# Side-chain replacements in an antibody Fv against the Bkd operon transcriptional regulator

Target, the bacterial Bkd operon transcriptional regulator: MPISVFASIKLERQREEELERFNAAISRWPEVVDCYLMTGQRDYLLRIVVRDLHAYDRFLNEKLTRLDGVASIESSFALSQIKRSNQLPI

Starting Fv: VH: QVQLQESGPGLVKPSQTLSLTCSFSGFSLGNFGFGMGWIRQPSGKGLEWLAYIKIADHTGYNPSLKSRLTISKDTSKNQVSLKITSVTAADTAVYFCARHFQLIFLYWGQGTLVTVSS VL: DIQMTQSTSSLSASVGDRVTITCRASQRIDDYLAWYQQKPGKAVKLLIYYASNLSSGVPSRFSGSGSGTDYTLTISSLQQEDFATYFCQQHYDNTATFGQGTKLEIK

The two are predicted to dock like this:
């Protein structure tokens, strides 16, 4: 069963050029199934789907950490999916 | 490929400081929940966690040994080191380094034996 | 200070047997539990993480279950290569504590 890890990204700078570069990079990576530009202290929230923690380690080392301009990444492993809905509550 | 290799002195005299080094390749230290750690195993006994380190000098130590342990890193050399002060025969063990995600130890070295003897 | 107890230190079994190894934590650890396999001359191998997730390359005959304080590792049909020592390990409180190990031997 694949796993989901949520990555909270902080960029060194939040200029339009840096955001565009980041967006272009993550668009090429099939492991990133969701990507949100966030308000608040952090810049992006990603949902990364991989086979296991070894694959997550390889993804970080080969792809995400090789981007210029990433100041920090905080990872949170998803223990389980309690609810998923395809309908908006409106 | 991920590789981890421990190196140590083999033999250390009582009361001296034991120094261990872990050289690794195939990954870098990061602050993404991954880090390095040290675990030991006395002959015929179980596993005992010693310390962890992550890139922003976030460290943790086994509370029962904390006063004698220092973990450090050299990011430019892809190395992590452990020092144990004031060793006794009870510190005789095989010492392992390992890469971990939040203290889940994903990759282990083969270990290096350290014997404390006069 | 969380203690991990594997009540059985040694267990004899035959190829084809279903084997269950238990592990108990001294307090609730909420699935922050891993299982490892150790064989002489080989690197220690992660089998199960977060109580029930199978590590890559580990055969499907291995499974983990349990919750709270009580956890089990199950081998559904024992193979010759499964004779080894098995350790559980908690990582709930930013420390790591291993059980004392269960040695699985040929009957």
């Amino acid at each position: 069963m694949p796993i989901s890890v949520f990555a909270s990204i902080k960029l060194e700078r939040q200029r339009e050029e840096e955001l565009e570069r980041f967006n272009a990079a993550i668009s090429r990576w099939p492991e990133v199934v969701d990507c949100y530009l966030m308000t608040g202290q952090r810049d992006y929230l990603l949902r990364i789907v991989v086979r296991d923690l070894h694959a997550y380690d390889r993804f970080l080392n080969e792809k995400l950490t090789r981007l210029d301009g990433v100041a920090s990444i905080e990872s949170s492993f998803a223990l389980s999916q309690i609810k998923r809905s395809n309908q908006l509550p409106i | 490929q991920v590789q981890l290799q421990e190196s140590g002195p083999g033999l250390v005299k009582p009361s001296q400081t034991l120094s261990l080094t872990c050289s690794f390749s195939g990954f870098s230290l990061g602050n993404f929940g991954f880090g390095m750690g040290w675990i030991r195993q006395p002959s015929g006994k179980g596993l005992e966690w010693l310390a962890y380190i992550k890139i922003a000098d976030h460290t943790g130590y086994n509370p029962s040994l904390k006063s004698r342990l220092t973990i450090s890193k050299d990011t430019s050399k892809n190395q992590v080191s452990l020092k144990i002060t004031s060793v006794t025969a009870a510190d005789t063990a095989v010492y392992f380094c390992a890469r971990h995600f939040q203290l889940i130890f994903l990759y282990w070295g083969q270990g290096t034996l350290v014997t404390v003897s006069s | 200070d969380i203690q991990m107890t594997q009540s059985t230190s040694s267990l004899s079994a035959s190829v084809g047997d279903r084997v269950t190894i238990t592990c108990r934590a001294s307090q609730r650890i909420d699935d922050y539990l891993a299982w490892y396999q150790q064989k002489p001359g080989k690197a220690v191998k992660l089998l199960i993480y977060y109580a029930s997730n199978l590590s890559s390359g580990v055969p499907s005959r291995f499974s983990g279950s349990g919750s709270g304080t009580d956890y089990t590792l199950t081998i559904s049909s024992l193979q010759q290569e499964d004779f080894a020592t098995y350790f559980c390990q908690q990582h709930y409180d930013n420390t790591a504590t291993f059980g004392q190990g269960t040695k699985l031997e040929i009957k």

## The site

The Fv covered a helical stretch of the target from Leu53 to Thr65, together with strand and loop residues including Ile3, Ile73, Ser75, Phe77 and Leu79. CDR-H1 lay toward Leu60 and Ile73, CDR-H3 over Leu53, His54 and Asp57, and CDR-L2 between Asp52 and Leu79.

Numbering is sequential along each chain and follows no antibody scheme. Binder residues are marked VH or VL, and unmarked residues belong to the target. All structures were modeled, so every effect on binding should be read as a prediction. Each design was compared with the working design, the best one up to that point.

## CDR-L2 and surrounding loops

With glutamine in place of VL Ser56, the design was predicted to bind more tightly than the starting Fv. This CDR-L2 serine had hydrogen-bonded to Asp52 through its side chain and backbone. Glutamine instead rested against His54 and hydrogen-bonded to Arg58, while VL Tyr49 gained a hydrogen bond to the backbone of Leu53. The longer polar side chain probably helped by reaching the helix, and it entered the working design.

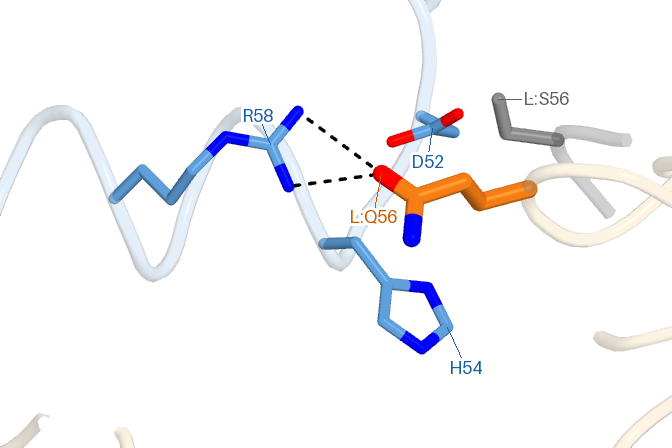
Glutamine in place of VL Ser56 near target Asp52, His54 and Arg58, with the old side chain gray, the new one orange and target residues blue. Dashes in these pictures mark polar contacts in a single prediction; only those that persist from model to model count as bonds in the text.

Isoleucine in place of VH Phe32, combined with tyrosine in place of VL Ser55, ranked far lower. The CDR-H1 phenylalanine had lain against Thr65, Ser72 and Ile73, whereas the CDR-L2 serine had only grazed His54. The new design could not be placed reliably on the target. Loss of the ring, added bulk near His54, or both may have been responsible.

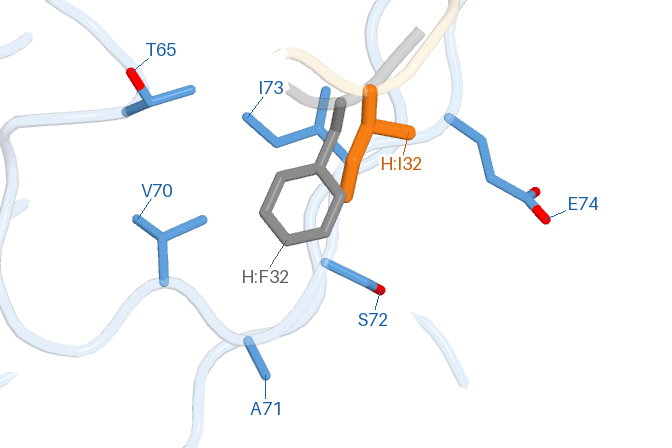
Isoleucine in place of VH Phe32, with target Thr65 and Val70 through Glu74.

A design with asparagine in place of VH Leu106 and arginine in place of VL Tyr49 was far inferior by the score. The CDR-H3 leucine had contacted Leu53 and His54, with a hydrogen bond from its backbone to the latter. The framework tyrosine had covered Leu53 and Phe77. No dependable model of the complex emerged. Both replacements put polar groups where nonpolar surface had met Leu53, but their effects could not be separated.

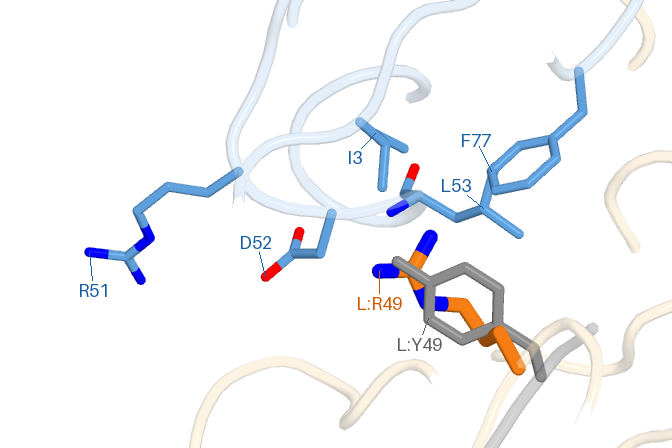
Arginine in place of VL Tyr49, overlaid on the earlier design's pose, with target Ile3, Asp52, Leu53 and Phe77.

Predicted affinity was higher with asparagine in place of VL Asp30 and tyrosine in place of VL Asn53. The CDR-L1 residue at VL position 30 only brushed Leu79, before and after. In CDR-L2, asparagine had scarcely reached Ile3 and Phe77, but tyrosine packed against both and hydrogen-bonded to the backbone of Leu79. A ring bearing a hydroxyl plausibly suited this hydrophobic patch and its accessible backbone, although the pairing left individual contributions open. Both replacements were carried forward.

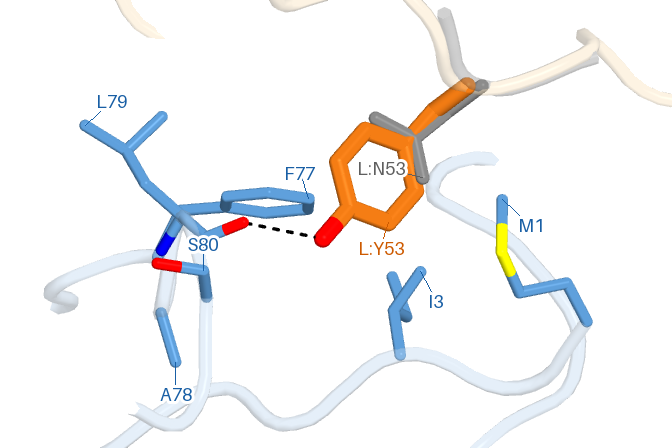
Tyrosine in place of VL Asn53, with target Met1, Ile3, Phe77 and Leu79.

## The surface around target Leu53 and Phe77

Arginine in place of VL Tyr49, now on its own, ranked far lower than the working design. Tyrosine had packed against Leu53 and Phe77 and hydrogen-bonded to the Leu53 backbone. With arginine, the binding orientation became uncertain, suggesting that a flexible, charged side chain could not stand in for the ring on this nonpolar surface.

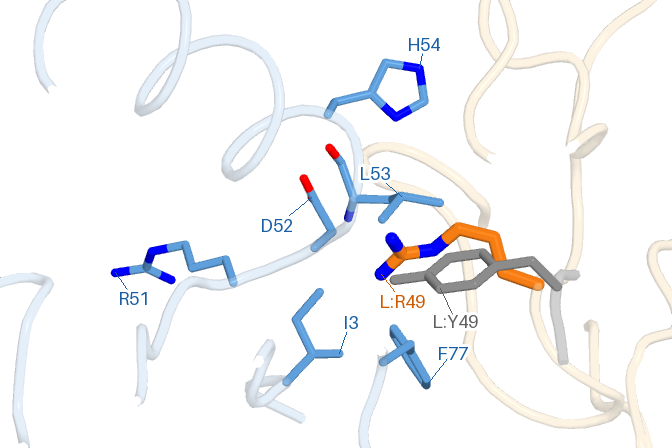
Arginine in place of VL Tyr49, overlaid on the earlier design's pose, with target Ile3, Arg51 through His54, and Phe77.

Glutamate in place of VH Ile104 gave a design predicted to bind much more weakly. The CDR-H3 isoleucine had rested on Leu53, and the glutamate design yielded no trustworthy arrangement of the complex. Burying a carboxylate against leucine would probably strip away its water without supplying a polar partner.

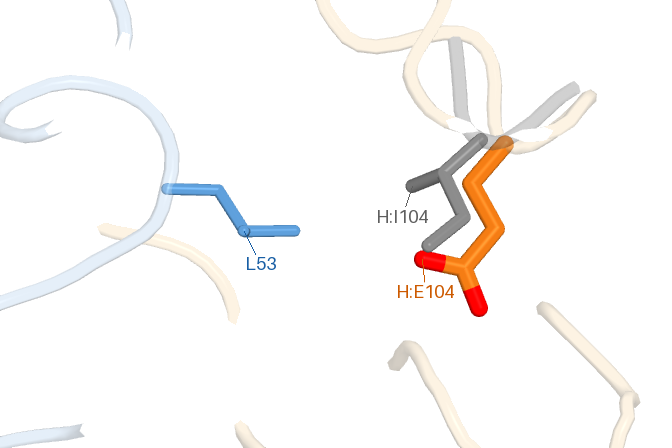
Glutamate in place of VH Ile104, with target Leu53.

With methionine in place of VL Tyr50, predicted affinity was much lower. Methionine kept the contacts of this CDR-L2 position with Phe77 and Leu79, though VH Phe101 lost its contact with Tyr56. A rigid ring may have supported the interface better than a flexible chain, but the contacts did not fully explain so large a drop.

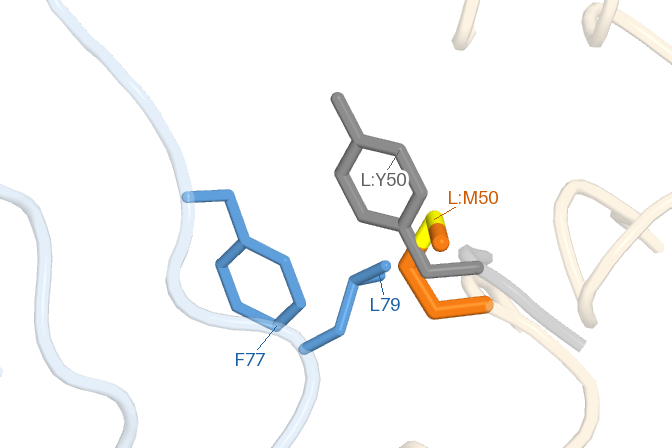
Methionine in place of VL Tyr50, with target Phe77 and Leu79.

## The CDR-H1 and CDR-L2 sides of the interface

Asparagine in place of VH Gly30 was superior by the score and joined the working design. The CDR-H1 glycine had made no consistent contact with the target, and asparagine only skimmed Thr65. So small a contact hardly explained the gain. Because glycine is unusually flexible, replacing it may have steadied the loop.

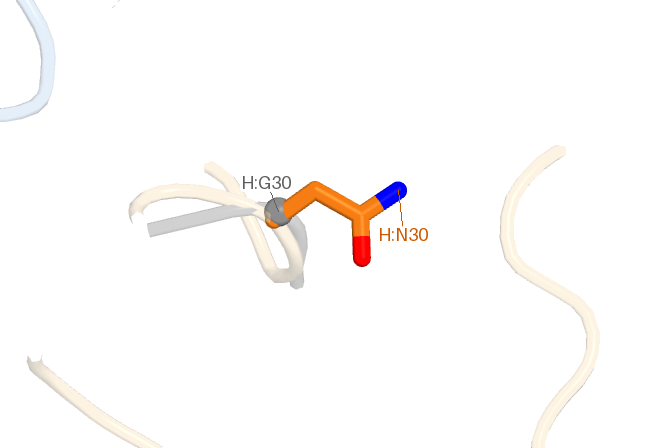
Asparagine in place of VH Gly30, with no target residue near enough to be drawn.

Restoring serine in place of VL Gln56 produced a design that ranked lower. Serine hydrogen-bonded to Asp52 again, but gave up the packing against His54 and the hydrogen bond to Arg58. This agreed with the earlier comparison at this position, and glutamine was retained.

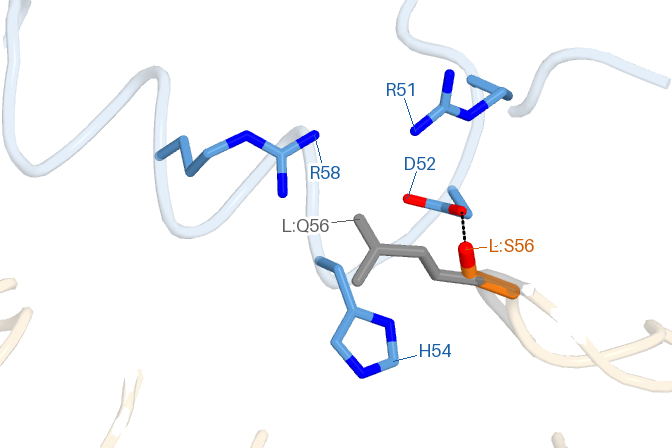
Serine in place of VL Gln56, with target Arg51, Asp52, His54 and Arg58.

The design with lysine in place of VL Tyr53 was predicted to bind far more weakly. In the working design, tyrosine spanned Met1, Ile3 and Phe77 and hydrogen-bonded to the Leu79 backbone. With lysine, the Fv had no well-defined placement. Taken with the earlier asparagine, this suggested that the patch favored a broad ring over a small polar or long charged side chain.

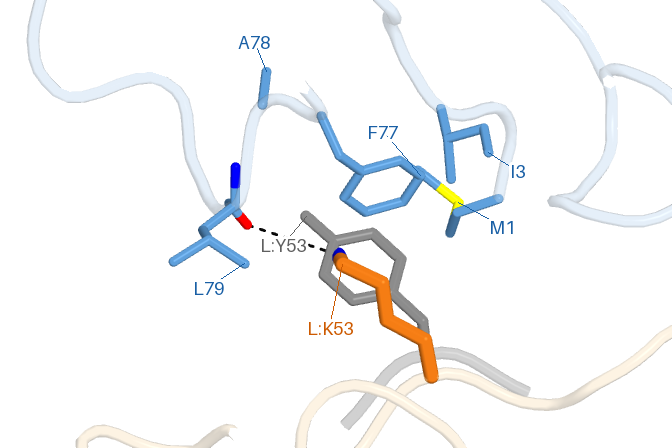
Lysine in place of VL Tyr53, with target Met1, Ile3 and Phe77 through Leu79.

## Aromatic contacts along the helix and strand

Asparagine in place of VH Phe101 was far inferior by the score. This CDR-H3 ring had bridged Leu53 and Tyr56 on the helix and Ser75 on the strand. Without it the complex could not be modeled with confidence, probably because a short amide was too small and polar to fill that space.

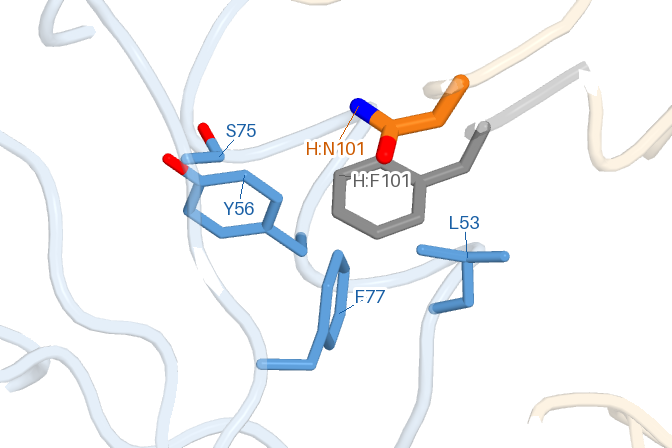
Asparagine in place of VH Phe101, with target Leu53, Tyr56, Ser75 and Phe77.

With histidine in place of VL Tyr49, the design ranked far lower. Histidine still lay against Leu53 and Phe77 and also met Ile3, but the hydrogen bond to the Leu53 backbone disappeared, as did the contact between VH Phe101 and Tyr56. Since arginine had also fared poorly, the position appeared to favor tyrosine's particular combination of ring size and hydroxyl reach.

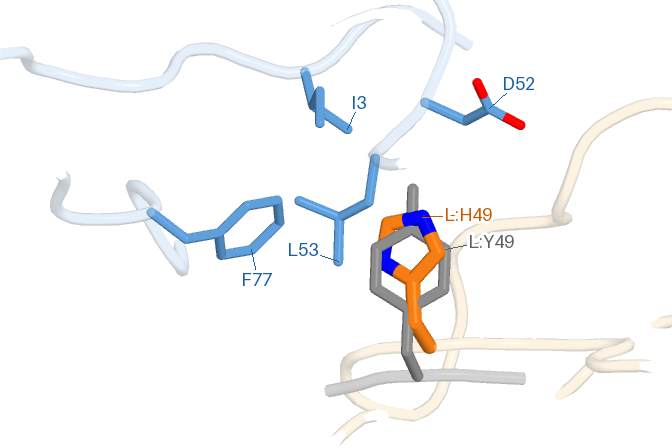
Histidine in place of VL Tyr49, with target Ile3, Asp52, Leu53 and Phe77.

Aspartate in place of VH Phe34, together with isoleucine in place of VL Leu54, gave much lower predicted affinity. The CDR-H1 phenylalanine had covered Tyr56, Asp57 and Leu60, whereas aspartate held no stable contact. VH Asn31 also lost its hydrogen bonds to Asp57 and Asn61 and its packing against Leu60. New contacts from VH Leu106 to Asp57 and from VL Ser55 to His54 did not compensate. Either residue at VL position 54 only grazed Asp52, so exchanging a ring for a negative charge near Asp57 was the likelier cause, though it was not tested alone.

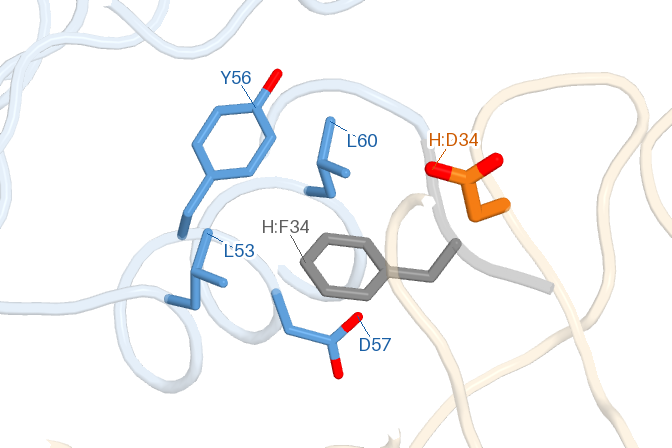
Aspartate in place of VH Phe34, with target Leu53, Tyr56, Asp57 and Leu60.

Isoleucine in place of VH Phe32, this time unaccompanied, was inferior by the score. Phenylalanine had reached Thr65, Ala71, Ser72 and Ile73, while isoleucine kept only Ser72 and Ile73. The branched side chain apparently offered suitable chemistry but too little reach. The loss was smaller than when tyrosine in place of VL Ser55 had been included, although the working design had also changed since then.

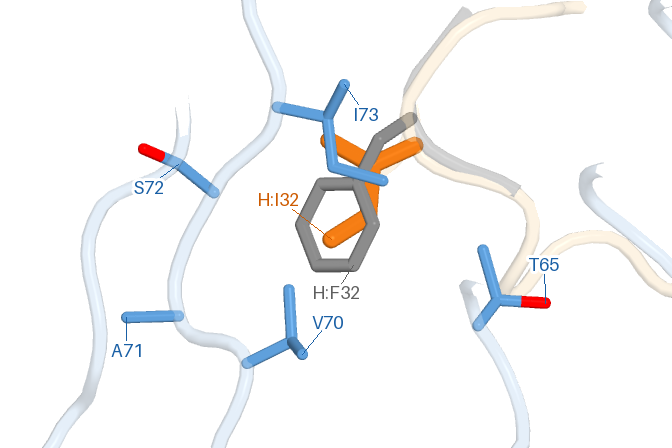
Isoleucine in place of VH Phe32, with target Thr65 and Val70 through Ile73.

A design carrying serine in place of VH Tyr107 and glutamate in place of VL Tyr32 was predicted to bind much more weakly. In CDR-H3, tyrosine's packing against His54 dwindled to a glancing contact, and VH Arg99 no longer packed against Asp57. In CDR-L1, a marginal contact with Leu79 vanished. Uncovering His54 may have mattered, but the loss could not be assigned to either replacement.

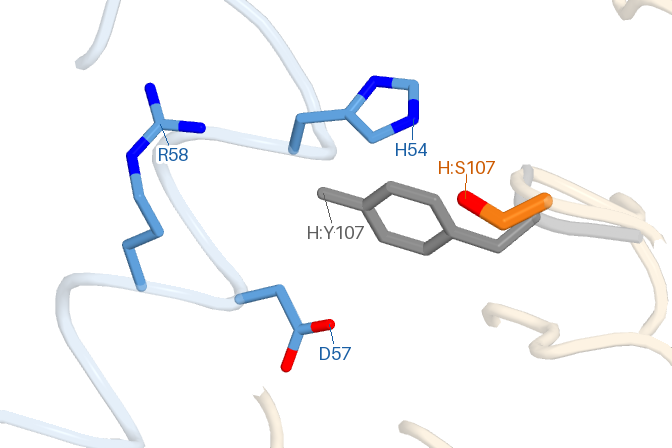
Serine in place of VH Tyr107, with target His54, Asp57 and Arg58.

## CDR-H1 beside target Asn61 and Thr65

Glutamine in place of VH Asn31 ranked lower. Asparagine had hydrogen-bonded to Asp57 and Asn61 while resting on Leu60. Glutamine preserved the Asp57 and Leu60 contacts, shifted its Asn61 hydrogen bond to that residue's backbone, and added packing against Asn61 and Thr65. The broader contact did not account for the decline; the shorter amide may simply have fitted with less strain.

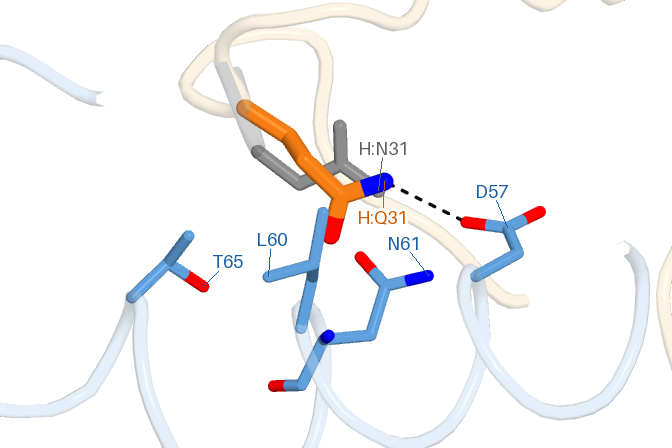
Glutamine in place of VH Asn31, with target Asp57, Leu60, Asn61 and Thr65.

With tyrosine in place of VH Asn30, predicted affinity was lower. Both residues made only fleeting contact with Thr65, so the contacts offered no explanation. Asparagine's advantage over both glycine and tyrosine may have reflected the conformation of the loop.

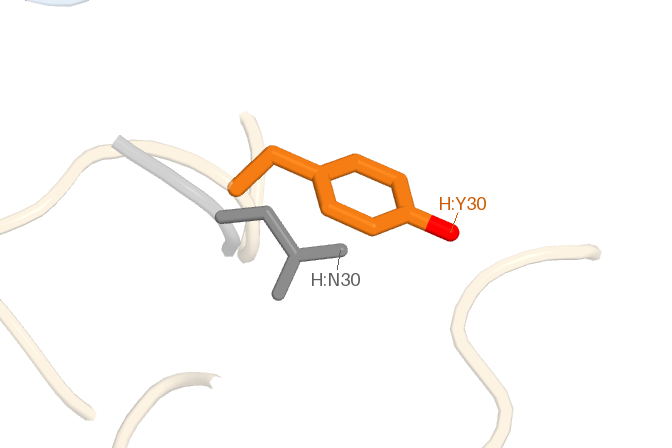
Tyrosine in place of VH Asn30, with no target residue near enough to be drawn.

## The interface as a whole

The best design ranked far higher than the starting Fv, and its interface was modeled with confidence. It carried asparagine in place of VH Gly30, asparagine in place of VL Asp30, tyrosine in place of VL Asn53 and glutamine in place of VL Ser56.

Final Fv: VH: QVQLQESGPGLVKPSQTLSLTCSFSGFSLNNFGFGMGWIRQPSGKGLEWLAYIKIADHTGYNPSLKSRLTISKDTSKNQVSLKITSVTAADTAVYFCARHFQLIFLYWGQGTLVTVSS VL: DIQMTQSTSSLSASVGDRVTITCRASQRINDYLAWYQQKPGKAVKLLIYYASYLSQGVPSRFSGSGSGTDYTLTISSLQQEDFATYFCQQHYDNTATFGQGTKLEIK

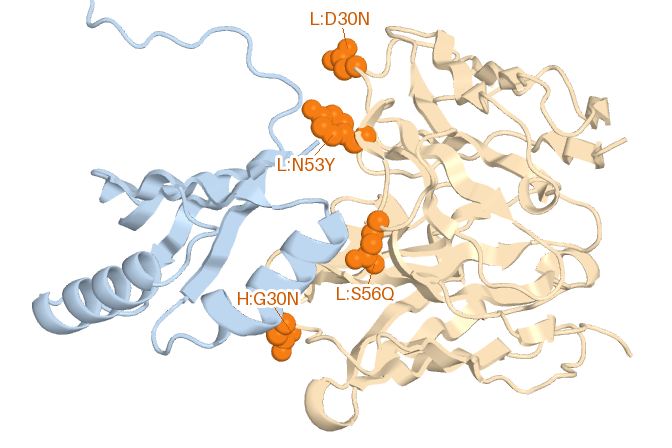
The whole final complex, with the target pale blue, the binder pale orange and side chains that differ from the start as orange spheres.

The predictions favored aromatic and nonpolar cover over target Leu53, Phe77 and their neighbors, supplied by VH Phe101, VH Ile104, VL Tyr49, VL Tyr50 and VL Tyr53. At VL positions 49 and 53, tyrosine also hydrogen-bonded to the target backbone. VH Phe32 was preferred between Thr65 and Ile73. VH Phe34, VH Leu106 and VH Tyr107 lined the helix, although they were replaced only in paired designs, and VH Arg99, which was never varied, formed a salt bridge with Asp57.

At the polar contacts, the predictions favored amides of matching length: glutamine at VL position 56 to reach His54 and Arg58, and asparagine at VH position 31 for Asp57 and Asn61. Asparagine was also preferred at VH position 30, for less evident reasons. They disfavored charged or small polar residues against the hydrophobic patch, and smaller or more flexible substitutes for the interface rings, even where those substitutes still touched the same target residues.